Designing a nanobody against a DUF2322 family protein

The target is a DUF2322 family protein from Acidithiobacillaceae: MTYQQGTTMSTTTLPNIDHVCKLLLYGGPLAQLQGELVKQPDQEISVAVLYQLALRHGVISPTAAREGLALLAAAGPAGDAGRAILERVLAEGDFLAVRVTR

The starting nanobody, numbered sequentially along its chain, is: QVQLVETGGGLVQPGGSLRLSCTASGFTVSSSYMYWVRQAPGKGLEWLSGIDGIGGSTSYARSVKGRFTISRDNAKNTLYLQMNSLQPDDTAVYFCVKLDLGGGFKTITQYWGQGTQVTVSS

The two are predicted to dock like this:
């Protein structure tokens, strides 16, 4: 599945990610770097969803993660990286802050 | 110029309740993701609960869900943590934290209060 700008997932239109090379993910009490999500063909939907969650919620909290998992429900393998990240947020009960790189 | 001041800590018996306050200056509490962290004696830092600036969505660590409630009062520019059913292992210094996300999500900065001590003991 190839990402296209404005793609609708359920009731949400996904954002433009042309400017994104990867998302850097920061978490824990000290907001330290914990991971990344690179915009590759097989991860574009995951990048777009996580970026949308950051735009809507500021950070990816467990509440945001549940919303993101719902958005990814129909994404198939293209959502695997995003789902893994969001499931970890739910299991840990913390947050991830997003930094965008080009 | 950003300042966070925690108050409301103290000594409480097991099963008791306390409400912590975090009074903010230099910014509006509704404009940023804010959260509570604690550090128990000899332990690392533990994230407890956060509230986002957009929409005010709340979230909780598993260790405190159902017992603690985060909230804010925009008129008083104050963040709260209501803590119920307190147990001895809730003994810690509690910190209020503001997370500043730079424009375009290019930077991340944390601002911390000085902390307030909570002691749960018989």
């Amino acid at each position: 599945m190839t990402y296209q700008q404005g793609t609708t997932m359920s009731t949400t239109t996904l954002p433009n990610i042309d400017h994104v090379c990867k998302l850097l993910l920061y978490g824990g009490p000290l907001a330290q770097l914990q991971g990344e999500l690179v915009k590759q063909p097989d991860q574009e939907i995951s990048v777009a969803v996580l970026y949308q969650l950051a735009l809507r919620h500021g950070v990816i909290s467990p509440t945001a993660a549940r919303e993101g998992l719902a958005l990814l429900a129909a994404a198939g393998p293209a959502g695997d990286a995003g789902r893994a990240i969001l499931e970890r947020v739910l299991a840990e009960g913390d947050f991830l802050a997003v930094r965008v790189t080009r | 110029q950003v300042q966070l001041v925690e108050t409301g800590g103290g000594l409480v018996q097991p099963g008791g309740s306390l409400r912590l306050s975090c009074t903010a200056s230099g910014f509006t509490v509704s404009s940023s993701y804010m959260y509570w962290v604690r550090q128990a004696p000899g332990k690392g830092l533990e994230w407890l609960s956060g509230i986002d600036g957009i929409g005010g969505s709340t979230s909780y660590a598993r260790s405190v869900k159902g017992r603690f409630t985060i909230s804010r009062d925009n008129a008083k520019n104050t963040l709260y943590l209501q803590m119920n059913s307190l147990q001895p292992d809730d003994t810690a210094v509690y910190f209020c934290v503001k997370l500043d996300l730079g424009g375009g999500f290019k930077t991340i900065t944390q601002y911390w209060g000085q902390g307030t001590q909570v002691t749960v003991s018989s």

Every structure here is modeled, and every verdict on binding is a prediction drawn from the modeled interface, with nothing measured.

What happens if the binder takes Y33K/I54V, in CDR1 and CDR2? It is predicted to bind worse. Y33 rests against the target's V59 and F95, while I54 only grazes the target's R56, and the variant cannot be placed reliably on the target. Trading an aromatic ring for a charge beside hydrophobic residues is a plausible cause, though this round cannot separate the two replacements. The starting design remains the reference, the best so far and the basis for the next round.

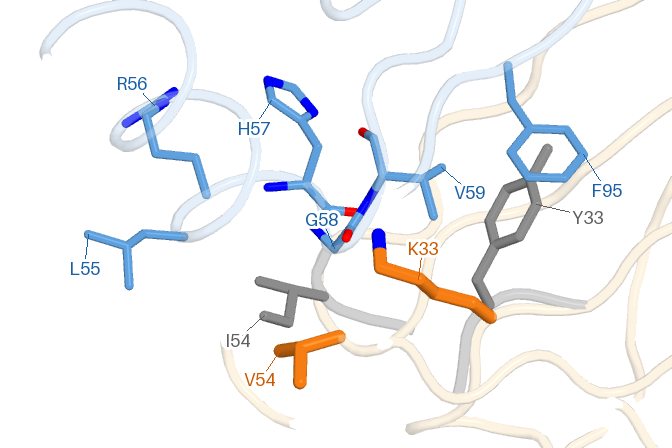
Y33K/I54V laid onto the earlier pose, with old side chains in gray, new ones in orange, and target residues including R56, V59 and F95 in blue. Here and below, any dashes link polar atoms that lie close in one sampled model; the text follows the consensus of the predictions, so the two can differ.

What about reversing a charge in CDR3 with K106D? Predicted binding is stronger. K106 makes a backbone hydrogen bond to the target's R99, but holds its positive charge close to the target's R102. D106 only brushes target residues R99 and V100, so the benefit probably comes from better electrostatics beside these arginines. K106D joins the reference.

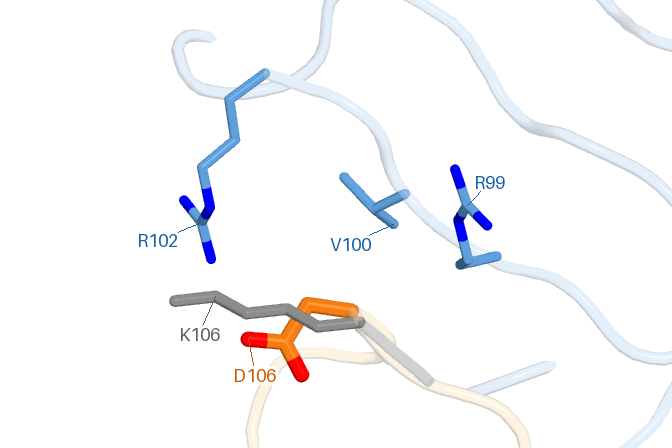
K106D beside target residues R99, V100 and R102.

How does Y33K fare by itself? It is predicted to impair binding severely. The tyrosine's contacts with target V59 and F95 give way to a complex with no dependable arrangement. With the replacement isolated, we can infer that this hydrophobic patch suits a broad ring far better than a charged, flexible chain. Y33 stays.

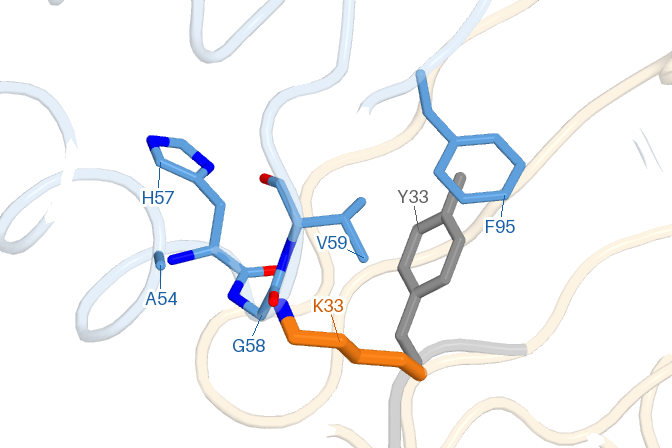
Y33K laid onto the earlier pose, near target residues V59 and F95.

Suppose CDR3 takes Q110W: what follows? Predicted binding is much weaker, and Q110 is retained. The glutamine hydrogen bonds to the backbone of target P29 and lies against L30 and A31, whereas tryptophan meets target Y26 and A31. Elsewhere, binder Y35 loses its hydrogen bond to target P29, and binder W112 loses contact with target L30. The bulky ring seems to unsettle its neighbors, at a cost that a new salt bridge from binder D106 to target R102 does not repay.

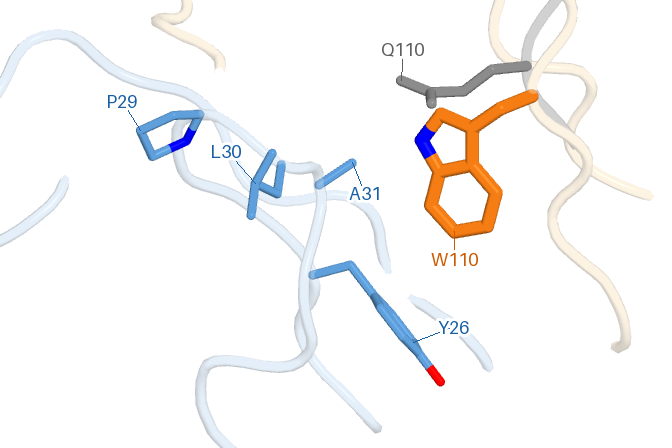
Q110W with target residues Y26, P29, L30 and A31.

Does moving a side chain's branch point matter, as in L101I in CDR3? Here it is predicted to improve binding. L101 sits against the target's G58, while I101 lightly touches target G58, V59, A97 and V98. These faint contacts do not explain the gain, although branching nearer the backbone might help shape the loop. L101I is carried forward.

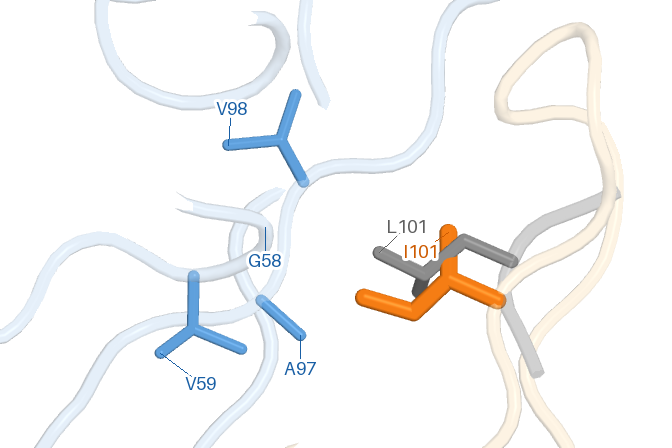
L101I near target residues G58, V59, A97 and V98.

What should we expect from I54V/Q110L? The pair is predicted to bind better. In the reference, I54 leans on the target's H57, and the shorter valine has no lasting contact. L110 gives up glutamine's hydrogen bond to target P29 but stays against L30 and A31. Leucine plausibly suits those nonpolar neighbors, though neither replacement can be credited alone. Both enter the reference.

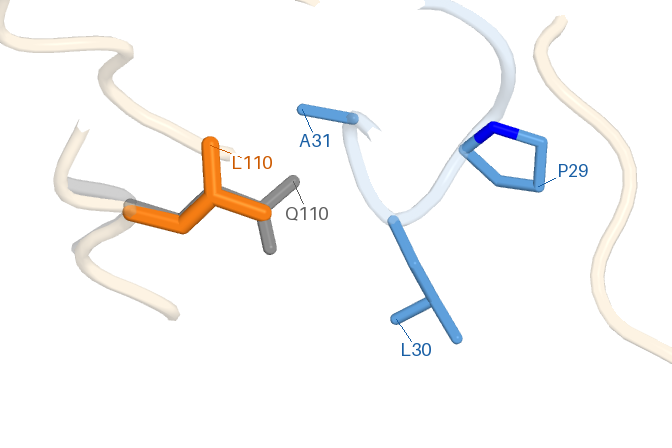
Q110L beside target residues P29, L30 and A31.

And if two CDR3 side chains shrink, with F105V/I108V? Predicted binding becomes far weaker, so neither is kept. F105 nestles among target Y51, A54, L55 and V100, and shares a backbone hydrogen bond with V100. V105 has only a backbone bond to target R99, while position 108 keeps target Y26 but loses A97. Contacts also shift in the binder's CDR2 and framework, suggesting that the larger side chains together help seat the whole nanobody.

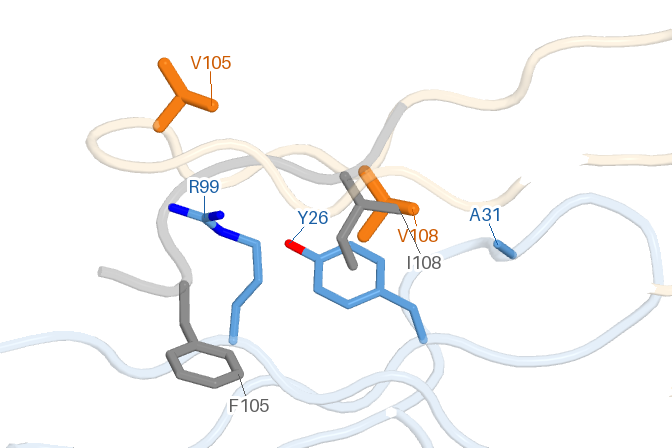
F105V/I108V with the old binder laid onto the new pose, showing target residues Y26, A31 and R99.

What does a large aromatic do at position 106, through D106W? This variant is predicted to bind much worse. Both residues make a backbone hydrogen bond to target R99, and tryptophan adds packing against target V100 and R102. Extra contact is therefore no guarantee of improvement. As with lysine here, the likely drawback is the absence of a negative charge near the target's arginines. D106 stays.

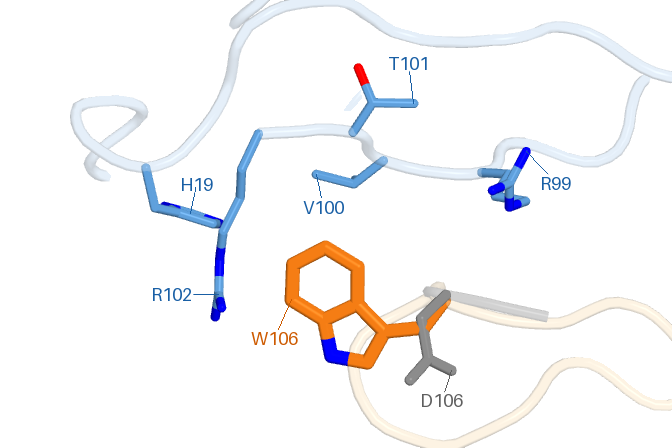
D106W with target residues including R99, V100 and R102.

How does CDR2 respond to S59K? Predicted binding weakens sharply. S59 touches the target's P62 and hydrogen bonds to the backbone of its G93, while the lysine variant finds no trustworthy placement. A long, positively charged chain may be hard to accommodate where serine sits so close to the target. The reference keeps S59.

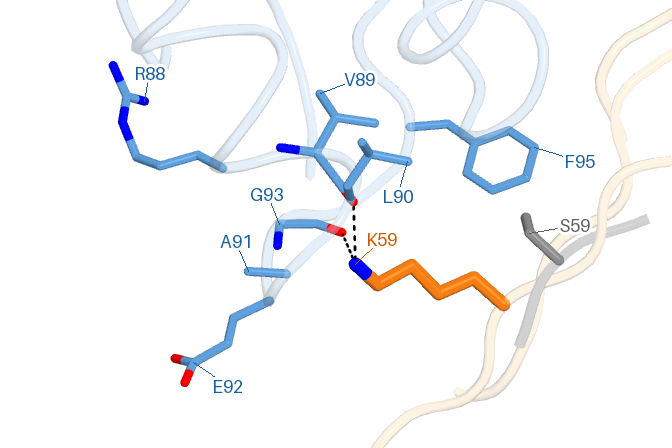
S59K with target residues including A91, E92, G93 and F95.

Would exchanging one hydrophobic residue for another, L110F, change anything? It is predicted to impair binding greatly. L110 fits against target L30 and A31, but with phenylalanine the position of the binder becomes uncertain. Taken with the earlier tryptophan, this suggests that the site accepts leucine's size and shape more readily than an aromatic ring. L110 remains.

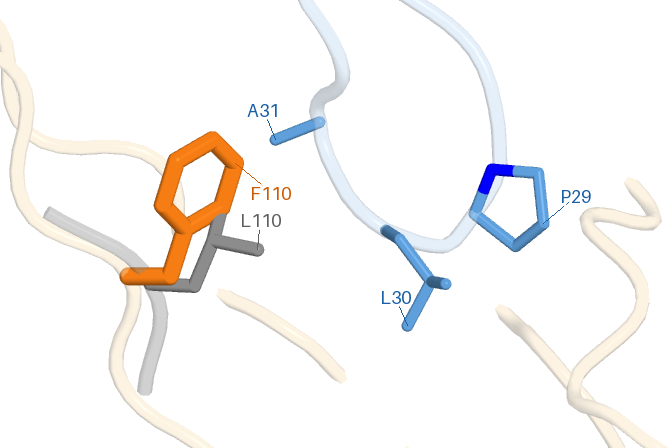
L110F near target residues P29, L30 and A31.

What if the ring goes elsewhere in CDR3, with I101W? Predicted binding is about the same. Tryptophan turns isoleucine's glancing contacts into firmer packing against target G58 and V59, while binder F105 loses its contact with target Y51. The gain and the loss may cancel, and the reference keeps I101.

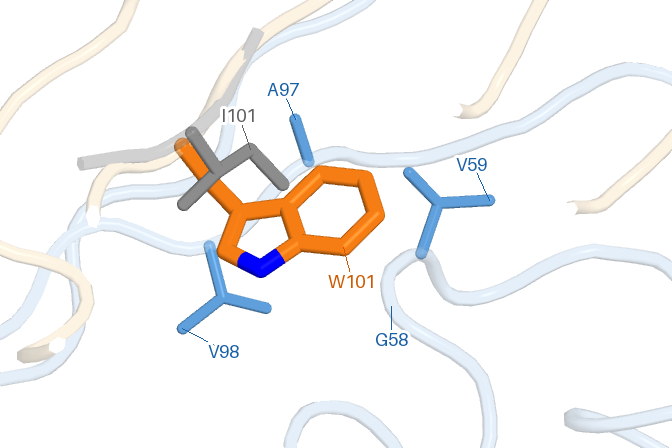
I101W beside target residues G58, V59, A97 and V98.

And tryptophan two positions earlier, L99W? The design is predicted to bind worse. L99 contacts target F95 and A97, whereas W99 spreads across target G27, A31, V59, L96 and A97. Meanwhile the target's F95 changes partners, leaving binder Y35 and W47 for D52 and S59. Making room for the ring apparently rearranges the interface unfavorably, and L99 stays.

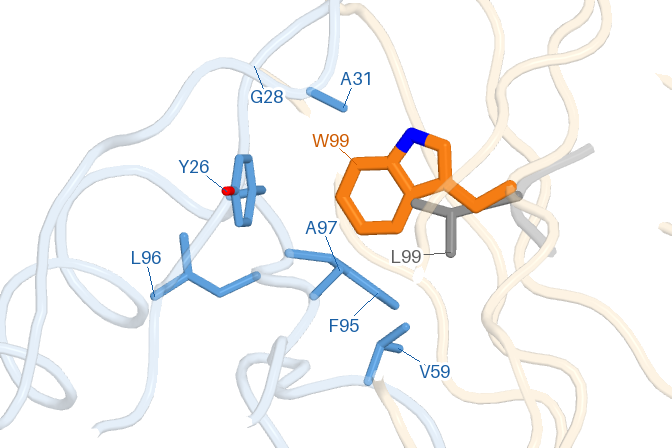
L99W among target residues including A31, V59, F95, L96 and A97.

What comes of smaller, beta-branched residues in L99T/L110V? Predicted binding is far weaker, and the pair is dropped. In the reference, L99 covers target F95 and A97, and L110 covers target L30 and A31. The variant yields no convincing complex. Shortening both side chains, and making one polar, probably removes useful hydrophobic packing, but we cannot apportion the loss.

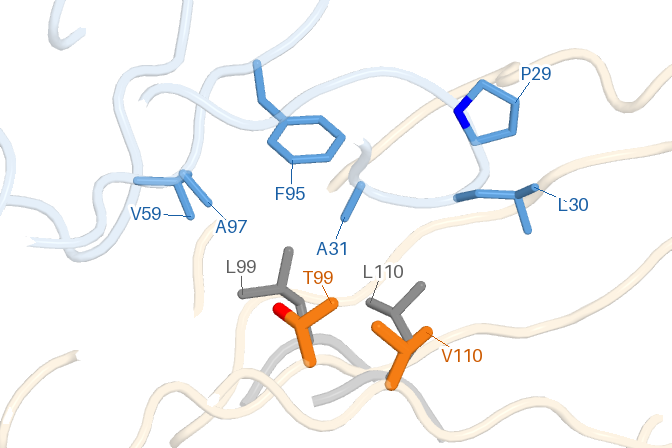
L99T/L110V laid onto the earlier pose, with target residues including L30, A31, F95 and A97.

What happens when D52N/G55D moves a negative charge along CDR2? The variant is predicted to bind better. D52 merely skims target S61, and G55 has no steady partner. Now N52 hydrogen bonds to the backbone of target H57 and lies against V59 and F95, while D55 hydrogen bonds to target H57 and S61.

Their neighbors join in: binder V54 reaches target H57, and binder S57 gains a hydrogen bond to target S61 and contact with F95. This network seems to outweigh some packing lost by binder Y35 and W47. The credit belongs to the pair, and both pass into the reference.

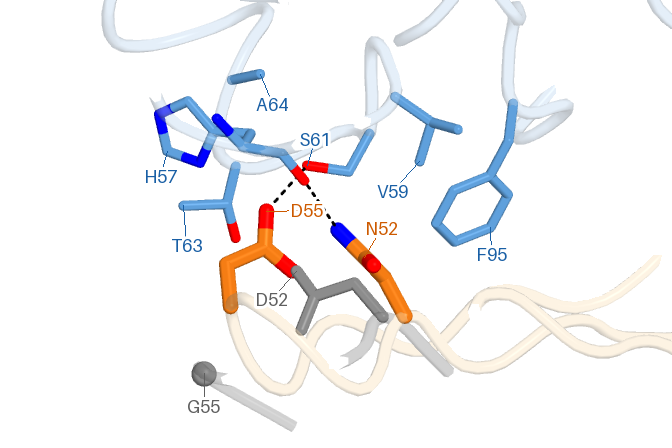
D52N/G55D with target residues including H57, V59, S61 and F95.

Does giving a CDR3 glycine a long, charged side chain, G104R, make a difference? Predicted binding is essentially unchanged. G104 lies at the fringe of target V100 and R102, and arginine only grazes V100, so its charge probably stays clear of the interface. Binder R62 gains a hydrogen bond to the backbone of target A91 without evident benefit. G104 is retained.

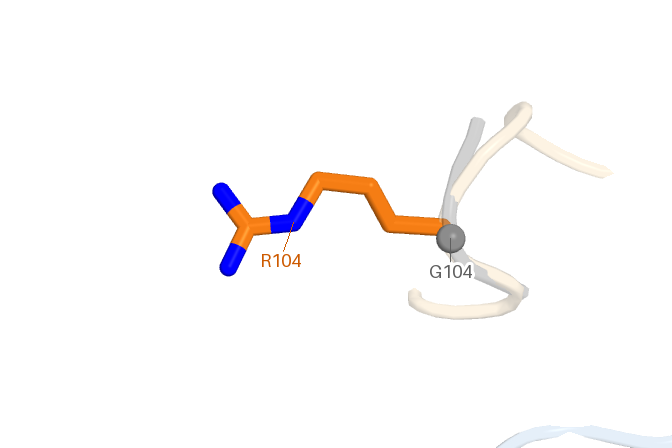
G104R, with no target residue near enough to be drawn.

Where does D55G/T58P, also in CDR2, lead? It leads to much weaker predicted binding. Glycine forfeits the hydrogen bonds from D55 to target H57 and S61, and proline loses the light touch of T58 on target F95. Binder N52 and S57 lose contacts too, although some framework packing returns. The CDR2 network appears to loosen, but proline's backbone constraints could matter as much as the missing aspartate. Neither replacement is adopted.

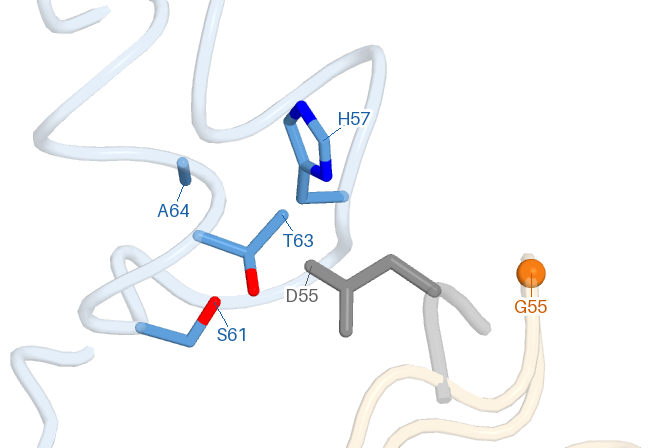
D55G near target residues H57, S61, T63 and A64.

What if one CDR3 side chain shrinks while another grows, as in F105V/I108W? The combination is predicted to impair binding. V105 still reaches target Y51, A54 and L55, but loses both the packing and the backbone bond with V100. W108 keeps target Y26 and trades A97 for A31, and farther away binder N52 and D55 lose contacts. Both rounds containing F105V point toward a need for phenylalanine, though neither isolates it. The reference stands.

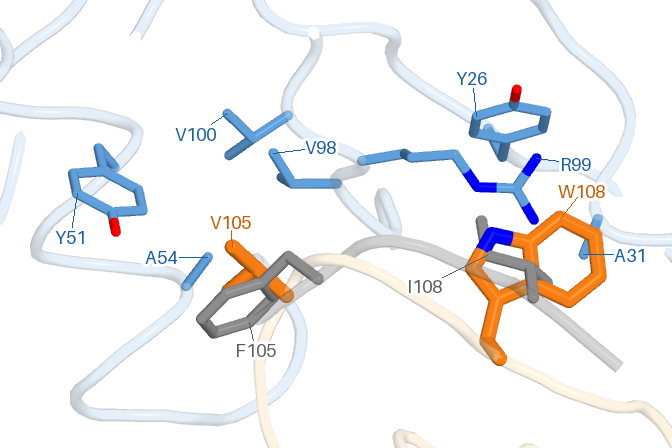
F105V/I108W with target residues including Y26, A31, Y51, A54 and V100.

How does Y33K/L110I turn out? It is predicted to bind far worse and is set aside. The reference has Y33 against target V59 and F95 and L110 against target L30 and A31, while the variant has no reliable placement. Since Y33K alone was already very costly, this round tells us little about isoleucine at 110.

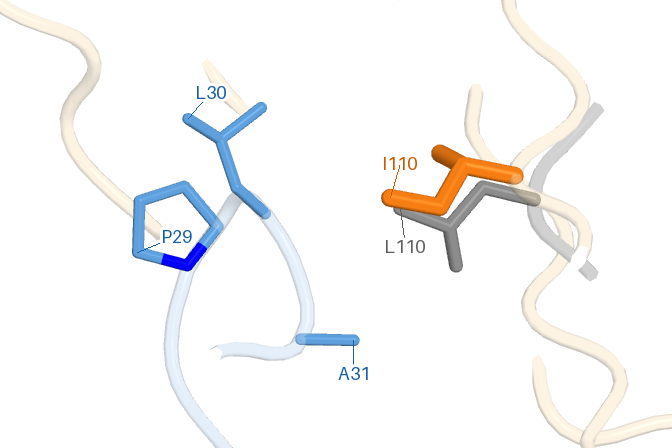
L110I laid onto the earlier pose, beside target residues P29, L30 and A31.

What of a long but uncharged side chain in CDR2, S59M? Predicted binding holds about level. Serine's hydrogen bond to target G93 and its packing against G93 and F95 give way to contacts with target S61 and P62. Binder Y35, W47 and L99 gain packing as N52 and D55 lose contacts, apparently an even trade. This hints that lysine's charge, more than its length, was the difficulty here. S59 stays.

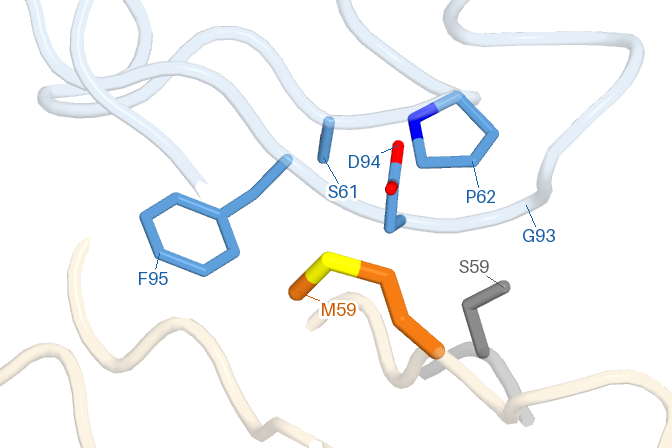
S59M with target residues S61, P62, G93, D94 and F95.

The best design overall carries D52N/I54V/G55D/L101I/K106D/Q110L and is predicted to bind far better than the start, with a confidently modeled interface. Its sequence is: QVQLVETGGGLVQPGGSLRLSCTASGFTVSSSYMYWVRQAPGKGLEWLSGINGVDGSTSYARSVKGRFTISRDNAKNTLYLQMNSLQPDDTAVYFCVKLDIGGGFDTITLYWGQGTQVTVSS

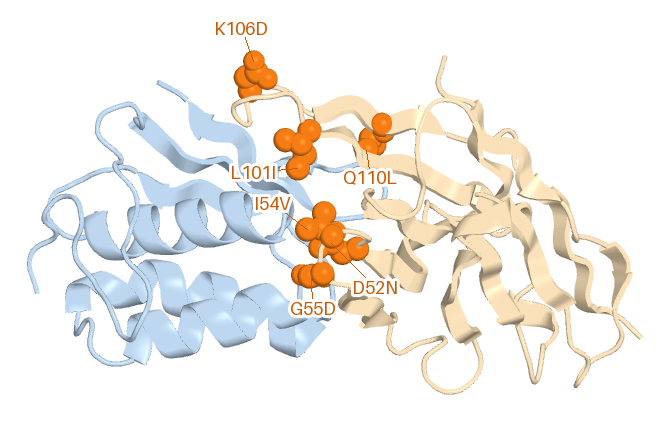
The whole final complex, with the target in pale blue, the binder in pale orange, and side chains that differ from the start as orange spheres.

So what does this target want from a binder? The predictions favor hydrophobic side chains of well-matched size: Y33 against target V59 and F95, L99 against target A97, F105 among target Y51, A54, L55 and V100, I108 against target Y26 and A97, and L110 against target L30 and A31. Binder Y35, V37, L45, W47 and W112, never varied here, surround the target's P29 and L30.

Around that core, they favor hydrogen-bonding residues in CDR2, with N52 and D55 together engaging target H57 and S61, and the serines at 57 and 59 reaching target S61, T63 and G93. They also prefer aspartate at binder position 106, near the target's arginines, and isoleucine at 101, where tryptophan does about as well.

On the binder, the predictions argue against lysine at 33, 59 or 106, tryptophan at 99 or 106, aromatic rings at 110, and shrinking either the 99 and 110 pair or the 105 and 108 pair. A side chain that fits its site and preserves its neighbors' contacts is generally favored over one that simply touches more of the target.